Target, a DUF86 domain-containing protein from Bastillevirus (possibly a single domain of it): MRSLQEWADFFVEKQDAALNIVNDPDAEYTKKYLALGDIKACNILITHLDLILDTAKEDEYIDRVERLIERFQGNADINIRNAVSEFKRYGRPVYDVDTYEVIFDLGVVKLLKEILDDLGFRKLFSEIIDK

Starting design, a 94-residue minibinder: SESLQKSIKAQLIRIAKFIANFIKLIPPPEIKEKLEKLKAKVEDAIKNGVTREQVKEMKKELAEIMKEAKGQKQPSPILEQADDNLDFIIAKMQ

In silico complex, binder last:
């Protein structure tokens, strides 16, 4: 169970590893391509978690992470709706830029839900210990 | 204040790291030289602090470098992350 600070630190470490992959002349192209996505996702998560850590009290962390989940899920839902509308109107292929952005946003949501689970468990254990 | 300055410093450290990693990809010499100068400005800002106007200048400099790199068919998602971090700092500083 990671604290919010430990999650931010984990994403810094993950991003540094992804940067090493991109700069490795022996790494396969597909591995480098996936590492670029990791760099972007980690940068987004680091930035938002640092903002929460800097501006919120600890008892607000769960609410702030829930709001982030709603934001990224909402972005994915809009892009899905747009992709369906374009398919119905123009018969466009599914795997364009909009599809990639949906997969990216849902990946961020998955990670934020893991963070939320950890924060929930930490709060529960804190309440048990204080009793 | 202290929390804001800590946050700005952390973002500047990430920016310097992104610039350093792009330089490892061996960009054309004129782009490399400009990035090394920008990185030095970022490193000075880490040590000595920074004004909002100075961050806007860094973003303008990075934008010009990214435009030049794209014109030489060297777009970089790594530099895009540095650009995003500069936007974040500007927004925080009001």
């Amino acid at each position: 169970m990671r604290s919010l600070q430990e999650w931010a630190d984990f994403f810094v470490e993950k991003q540094d590893a992804a940067l090493n992959i991109v700069n490795d002349p022996d790494a396969e192209y597909t591995k480098k391509y996936l590492a670029l996505g990791d760099i972007k996702a980690c940068n987004i998560l680091i930035t938002h978690l640092d903002l929460i850590l800097d501006t919120a009290k600890e008892d607000e962390y769960i609410d702030r992470v829930e709001r982030l989940i709603e934001r990224f899920q909402g972005n994915a839902d809009i892009n899905i709706r747009n992709a369906v509308s374009e398919f119905k109107r123009y018969g466009r292929p599914v795997y364009d830029v909009d599809t990639y952005e949906v997969i990216f946003d849902l990946g961020v949501v998955k990670l934020l839900k893991e963070i939320l689970d950890d924060l929930g468990f930490r709060k529960l254990f804190s309440e048990i210990i204080d009793k | 204040s202290e929390s804001l300055q800590k946050s700005i410093k952390a973002q500047l450290i990430r920016i310097a790291k992104f610039i350093a990693n792009f330089i490892k990809l061996i960009p054309p010499p004129e782009i490399k030289e400009k990035l090394e100068k920008l990185k030095a400005k970022v490193e000075d800002a880490i040590k000595n602090g920074v004004t909002r106007e100075q961050v806007k200048e860094m973003k303008k400099e990075l934008a010009e470098i990214m435009k030049e790199a794209k014109g030489q068919k060297q777009p970089s998602p790594i530099l895009e992350q540095a650009d995003d971090n500069l936007d974040f700092i500007i927004a925080k500083m009001q």

The site is a helical surface of the target that mixes exposed leucines with polar and charged residues. On binder helix 1, Phe18 rests against target Gln15, Leu19 and Asn43, while Lys17, Asn21 and Lys24 line the stretch from target Asp16 to Asn23. Binder Ser3 and Ser7 hydrogen bond to target Asp54. On binder helix 4, Pro77, Gln81, Asn85, Phe88 and Lys92 follow the target from Leu36 to Asp54.

All structures and outcomes here are computed, and none of these binders has been made or assayed. Each round applies swaps to the parent sequence, the best binder up to that point.

## Round 1: Lys24 and Lys92

With Lys24 to Ala and Lys92 to Ser, the binder underperforms in silico. Lys92 lies against target Leu51 and forms a salt bridge with Asp54, whereas the short, neutral serine makes no lasting contact. Ala24 only grazes target Asn23, and binder Phe18 loses its packing on target Leu19. Either swap could be responsible, and neither is kept.

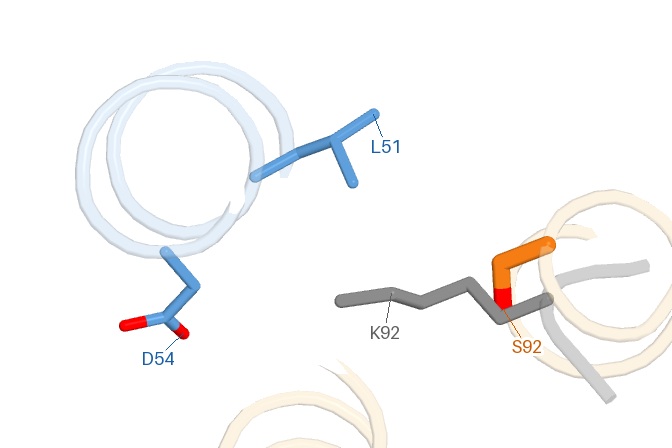
Lys92 to Ser beside target Leu51 and Asp54, with the old side chain in gray, the new one in orange and target residues in blue. Each close-up shows one of several predicted models, with close polar atoms joined by dashes; the text follows the consensus of the predictions, so the two can differ.

## Round 2: Phe18, Gln81 and Phe88

Phe18 to Glu, Gln81 to Ser and Phe88 to Tyr are together expected to hurt severely. In the parent sequence, Phe18 covers target Leu19, Gln81 meets target Lys40 and Asn43, and Phe88 covers target Thr47 and Leu51. The variant cannot be placed reliably and is discarded. Putting a carboxylate against a leucine is one plausible cost, though the swaps are not separated.

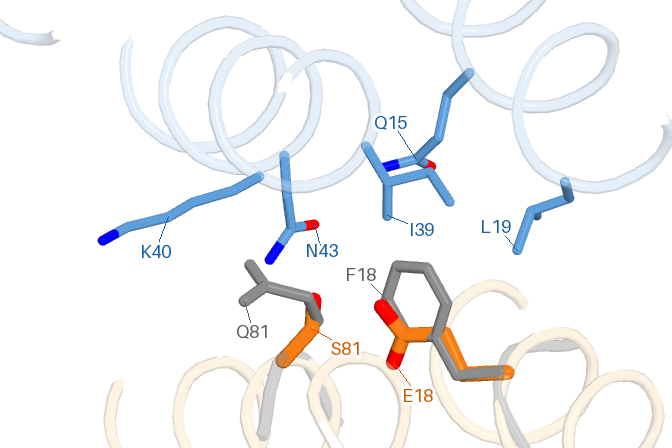
Gln81 to Ser and Phe18 to Glu, overlaid on the parent pose near target Gln15, Leu19, Lys40 and Asn43.

## Round 3: Arg14, Phe18 and Lys92

Combining Arg14 to Glu, Phe18 to Asn and Lys92 to Leu makes the design far less likely to bind, by the model. No dependable binding arrangement emerges. Arg14 only brushes target Gln15 beforehand, but the other swaps remove the ring on target Leu19 and the charge paired with target Asp54. Losing positive charge may also suit this partly acidic surface poorly. The parent sequence stands.

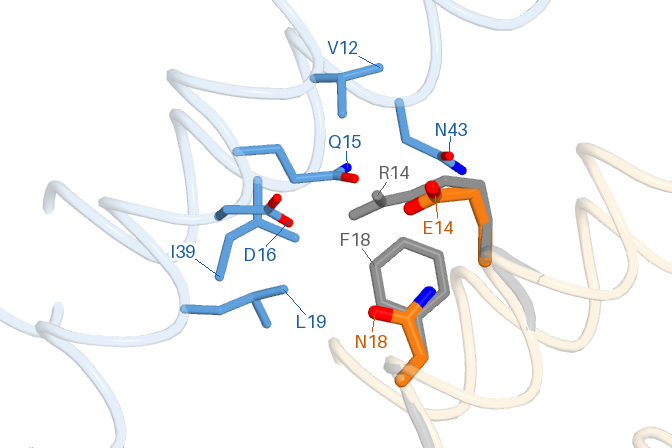
Arg14 to Glu and Phe18 to Asn, overlaid on the parent pose near target Gln15, Asp16, Leu19 and Asn43.

## Round 4: Phe88

The single swap Phe88 to Met makes the modelled interface deteriorate sharply. The phenyl ring sits on target Thr47 and Leu51, while the methionine variant has no well-defined placement and is dropped. Methionine is also hydrophobic, which suggests that this patch needs the breadth or rigidity of the ring as well as a nonpolar surface.

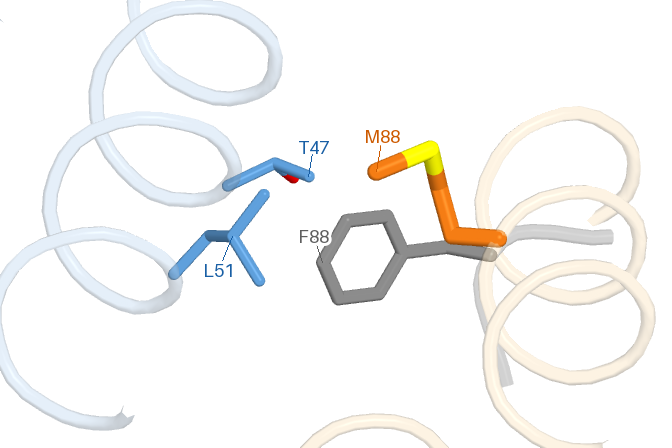
Phe88 to Met beside target Thr47 and Leu51.

## Round 5: Arg14

Arg14 to Lys, on its own, underperforms badly in silico. The charge is conserved, yet the binder's position becomes uncertain, and the swap is not kept. Arginine's faint contact with target Gln15 does not explain so large an effect. Its longer reach and greater hydrogen-bonding capacity may matter.

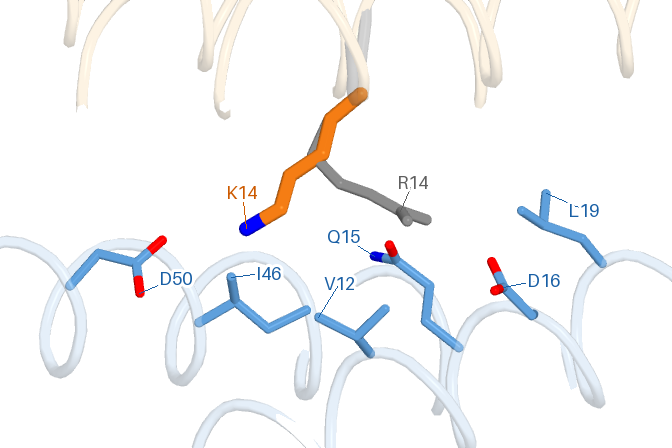
Arg14 to Lys, overlaid on the parent pose near target Gln15, Asp16, Ile46 and Asp50.

## Round 6: Lys17 and Asn21

After Lys17 to Gln and Asn21 to Ser, the modelled interaction gets much weaker. Both original residues lean on target Leu19, with Lys17 forming a salt bridge to target Asp16 and Asn21 a hydrogen bond to target Asn23. The variant yields no trustworthy complex, perhaps because glutamine lacks the charge or serine the reach. The starting design remains the parent sequence.

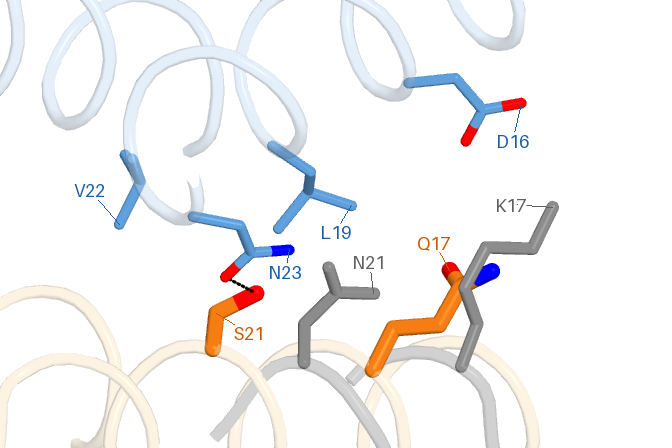
Asn21 to Ser and Lys17 to Gln beside target Asp16, Leu19, Val22 and Asn23.

## Round 7: Asn21 and Leu25

With Asn21 to His and Leu25 to Gln, the modelled interface improves. His21 retains the packing on target Leu19 and the hydrogen bond to Asn23, and adds a backbone hydrogen bond with that asparagine. Binder Ile78 also settles against target Leu19. Gln25, like the leucine before it, only skims target Val22 and Asn23. The contacts point toward the histidine, whose ring can both pack and hydrogen bond, but its effect is not isolated. Both swaps are carried forward.

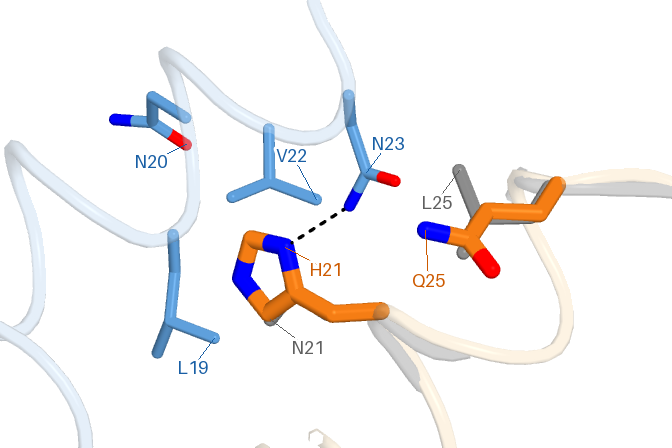
Asn21 to His and Leu25 to Gln beside target Leu19, Asn20, Val22 and Asn23.

## Round 8: Ser3 and Ile78

The pair Ser3 to Arg and Ile78 to Val is expected to hurt. Ser3 hydrogen bonds to the backbone of target Asp54, while Arg3 forms a salt bridge with that residue and reaches target Gln5 and Leu53. The shorter Val78, however, leaves target Leu19, as does binder Lys17. His21 gains contact with target Val22 but loses its backbone hydrogen bond with Asn23. Losses around Leu19 may outweigh gains at the edge, and neither swap is retained.

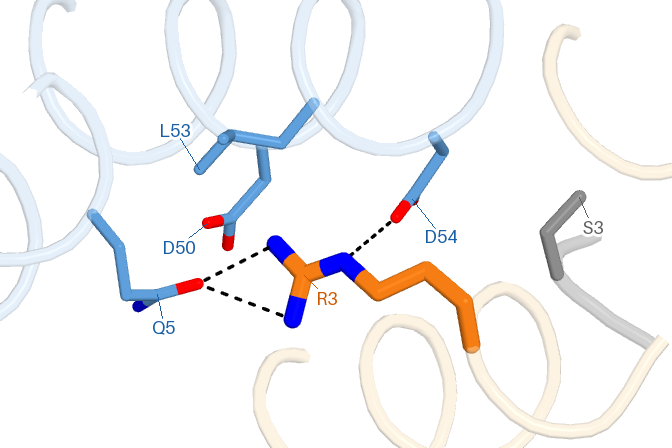
Ser3 to Arg beside target Gln5, Asp50, Leu53 and Asp54.

## Round 9: Gln25

Gln25 to Tyr leaves the design much less likely to bind, by the model. Glutamine makes only glancing contact with target Val22 and Asn23, so lost contacts do not explain why the variant finds no settled position. A bulky ring may crowd this margin of the site. Gln25 stays.

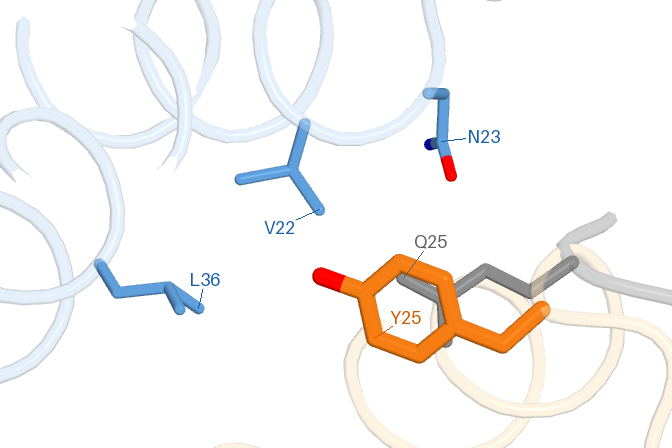
Gln25 to Tyr beside target Val22, Asn23 and Leu36.

## Round 10: Arg14, Phe18 and Asn85

Under Arg14 to Gly, Phe18 to Leu and Asn85 to Gly, the modelled interface deteriorates greatly. In the current parent sequence, Arg14 lies against target Ile46, Phe18 spans target Gln15, Leu19 and Asn43, and Asn85 hydrogen bonds to that same Asn43. The variant has no reliable placement and is set aside. The glycines remove contacting side chains and may loosen both helices, while leucine offers less surface than the ring.

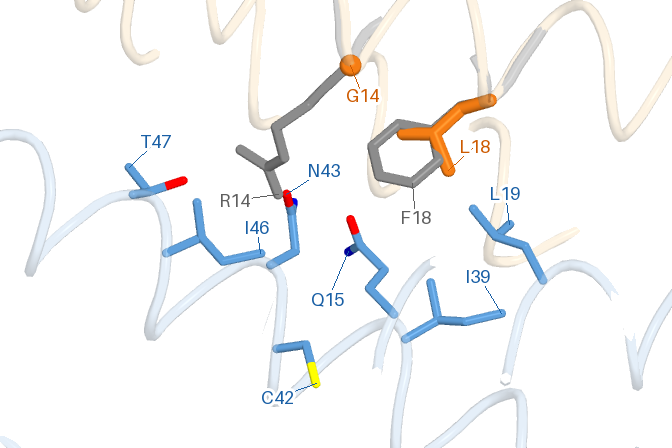
Phe18 to Leu and Arg14 to Gly, overlaid on the parent pose near target Gln15, Leu19, Asn43 and Ile46.

## Round 11: Phe88

Phe88 to Thr weakens the modelled interaction. Threonine still touches target Thr47 but no longer covers Leu51. Binder Lys92 also comes off Leu51, and binder Lys17 off target Leu19. As with methionine, the ring appears to fit this patch better, although the contacts do not show why threonine costs less. Phe88 is retained.

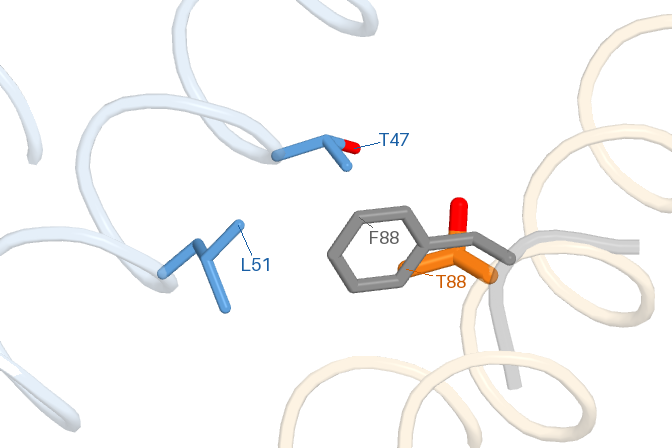
Phe88 to Thr beside target Thr47 and Leu51.

## Round 12: Gln11

The variant carrying Gln11 to Glu underperforms in silico. Glutamine scarcely meets target Thr47 and Asp50, whereas glutamate hydrogen bonds to Thr47, and binder Arg14 gains a salt bridge with Asp50. These gains do not account for the outcome. One possibility is that a carboxylate so near Asp50 costs more in repulsion and lost hydration than it returns. The swap is dropped.

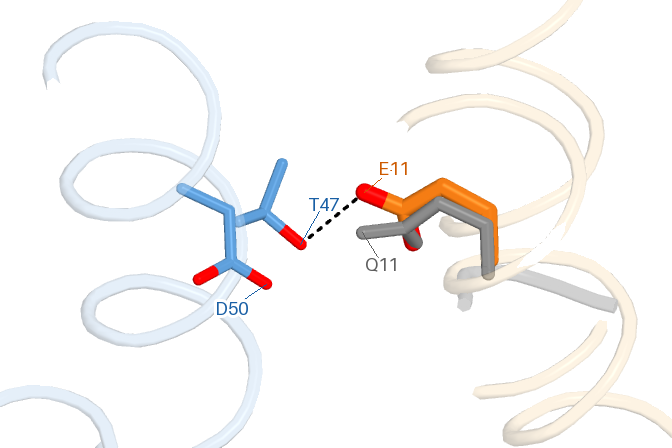
Gln11 to Glu beside target Thr47 and Asp50.

## Round 13: Ser3

Changing Ser3 to Phe is expected to hurt. The serine's hydrogen bond to the backbone of target Asp54 disappears, and the phenyl ring finds no consistent partner on the target. A large nonpolar group is probably left exposed at the edge of the site. The parent sequence is unchanged.

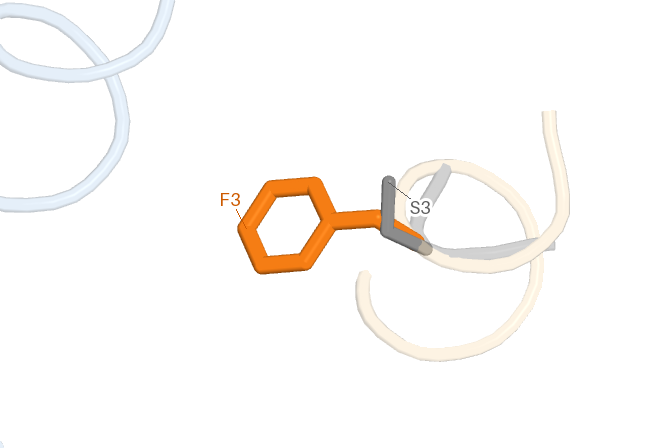
Ser3 to Phe, with the parent binder overlaid on the new pose and no target residue near enough to be drawn.

## Round 14: Phe18

With Phe18 to Leu alone, the modelled interaction gets far weaker. The ring spans target Gln15, Leu19 and Asn43, and without it the binder cannot be positioned with confidence. This swap therefore causes a large loss even without the glycines of round 10. Leucine presumably lacks the broad, flat face needed here, and Phe18 stays.

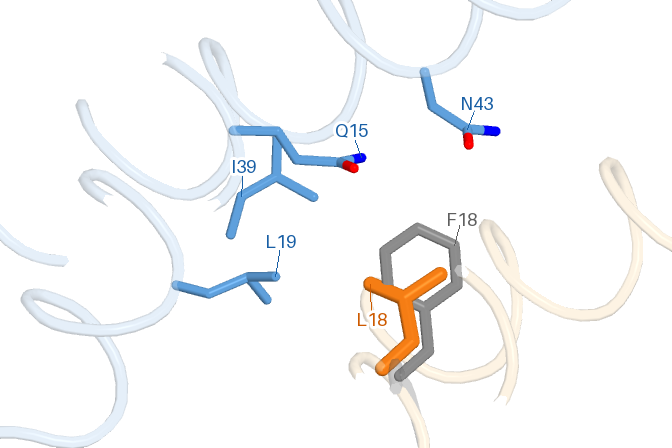
Phe18 to Leu beside target Gln15, Leu19, Ile39 and Asn43.

## Round 15: Pro77

Pro77 to His outperforms the parent sequence in silico. Proline contacts only target Leu36; histidine keeps that contact, meets target Phe104 and hydrogen bonds to target Glu101. A polar aromatic ring seems well matched to this mixed nonpolar and acidic patch.

Elsewhere, binder Ser7 gains a hydrogen bond to target Asp50, and binder Asp84 a salt bridge with target Lys40. Binder Ser3 releases the backbone of target Asp54, and Lys92 leaves target Leu51. His77 is carried forward.

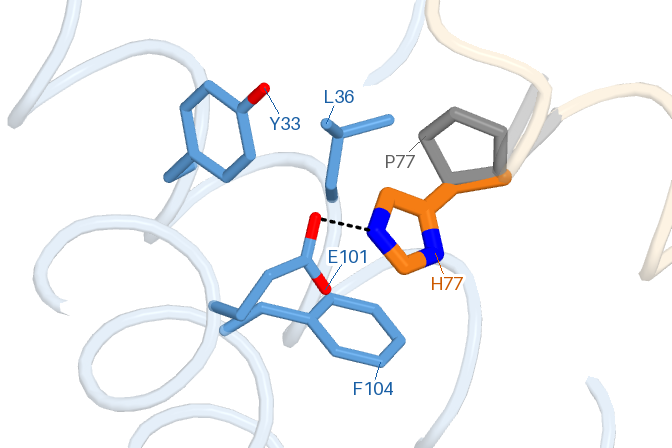
Pro77 to His near target Tyr33, Leu36, Glu101 and Phe104, with the parent binder overlaid on the new pose.

## Round 16: Arg14, His77 and Lys92

Together, Arg14 to Lys, His77 to Leu and Lys92 to Arg make binding less likely, by the model. Arg14 by now hydrogen bonds to target Gln15 and pairs with target Asp16, and lysine does neither. Leu77 holds target Leu36 but gives up Glu101 and Phe104. Arg92 rests on target Leu51 in place of lysine's salt bridges with Asp50 and Asp54. Each position loses polar contacts, so any could contribute, and none of the swaps is kept.

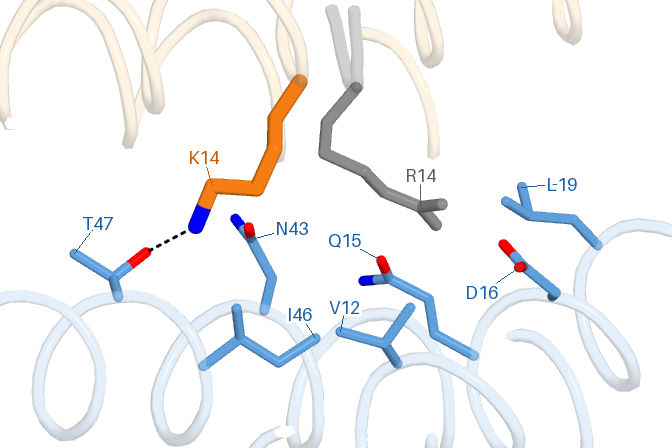
Arg14 to Lys among target Gln15, Asp16, Asn43, Ile46 and Thr47.

## Round 17: Lys24 and Gln81

Lys24 to Gln with Gln81 to His is expected to hurt greatly. Local contacts hardly explain this: Gln24 stays on target Asn23 and adds a hydrogen bond, and His81 lies against target Ile39 and Lys40 as Gln81 now does. Elsewhere, binder His21 loses its backbone hydrogen bond with target Asn23, and His77 its bond to target Glu101. The swaps may disturb their neighbours, and both are discarded.

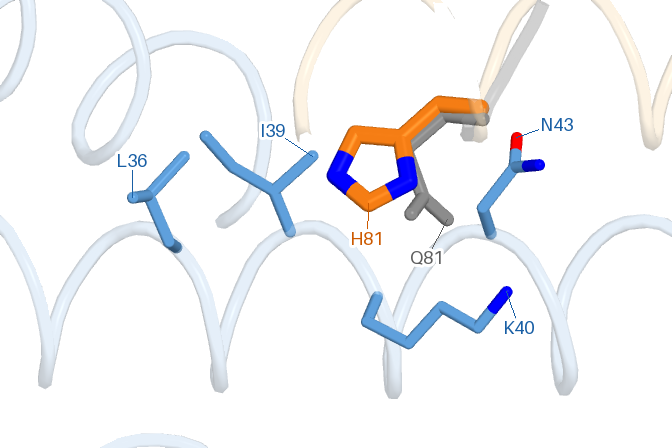
Gln81 to His beside target Leu36, Ile39, Lys40 and Asn43.

## Round 18: Leu4, Asp44 and Gln81

After Leu4 to Lys, Asp44 to Glu and Gln81 to Glu, the modelled interaction gets stronger. Gln81 rests against target Ile39 and Lys40. Glu81 keeps the Lys40 packing, adds a salt bridge to it, and hydrogen bonds with target Asn43, including through the backbone. Binder positions 4 and 44 make no persistent target contact before or after. Charge pairing is thus a plausible explanation, although indirect effects of the other swaps cannot be excluded. All three are kept.

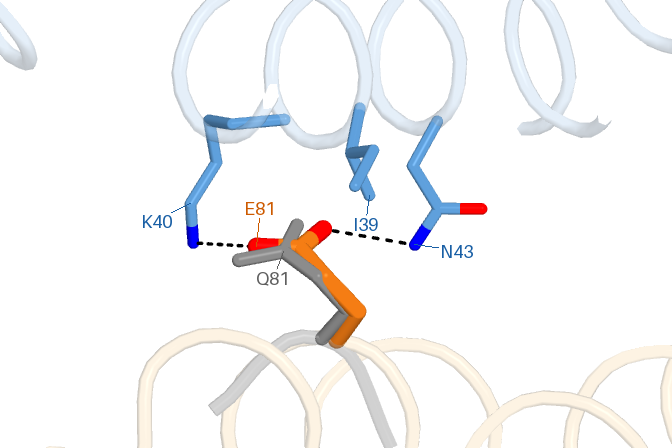
Gln81 to Glu beside target Ile39, Lys40 and Asn43.

## The resulting design

The best design comes from round 18 and far outperforms the start in silico, with a confidently predicted interface. It carries Leu4 to Lys, Asn21 to His, Leu25 to Gln, Asp44 to Glu, Pro77 to His and Gln81 to Glu.

Final sequence: SESKQKSIKAQLIRIAKFIAHFIKQIPPPEIKEKLEKLKAKVEEAIKNGVTREQVKEMKKELAEIMKEAKGQKQPSHILEEADDNLDFIIAKMQ

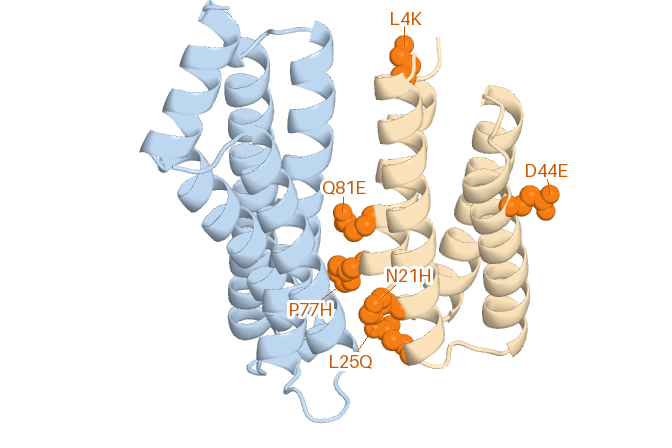
The whole final complex, with the target in pale blue, the binder in pale orange and side chains that differ from the start as orange spheres.

## What the target wants

The predictions favor phenylalanine at binder positions 18 and 88, the first over target Gln15, Leu19 and Asn43, the second over target Thr47, Asp50 and Leu51. They also favor keeping target Leu19 enclosed by binder Lys17, His21 and Ile78. Histidine suits positions 21 and 77, where it can both pack and hydrogen bond, reaching target Asn23 and Glu101 respectively.

Around this packing, the favored design matches the target's charges. Binder Arg14 and Lys17 pair with target Asp16, Glu81 and Asp84 with target Lys40, and Lys92 with target Asp50 and Asp54. Small polar side chains, Ser7 and Asn85, hydrogen bond to target Asp50 and Asn43 respectively. Among the retained swaps, only His77 is supported by a round of its own.

The predictions disfavor even conservative-looking replacements at key binder positions, namely lysine at 14, leucine at 18 and methionine at 88. They also count against threonine at 88, phenylalanine at 3, tyrosine at 25 and glutamate at 11, near target Asp50. Extra contacts do not by themselves improve the modelled interface, particularly when packing around target Leu19 is lost along the way.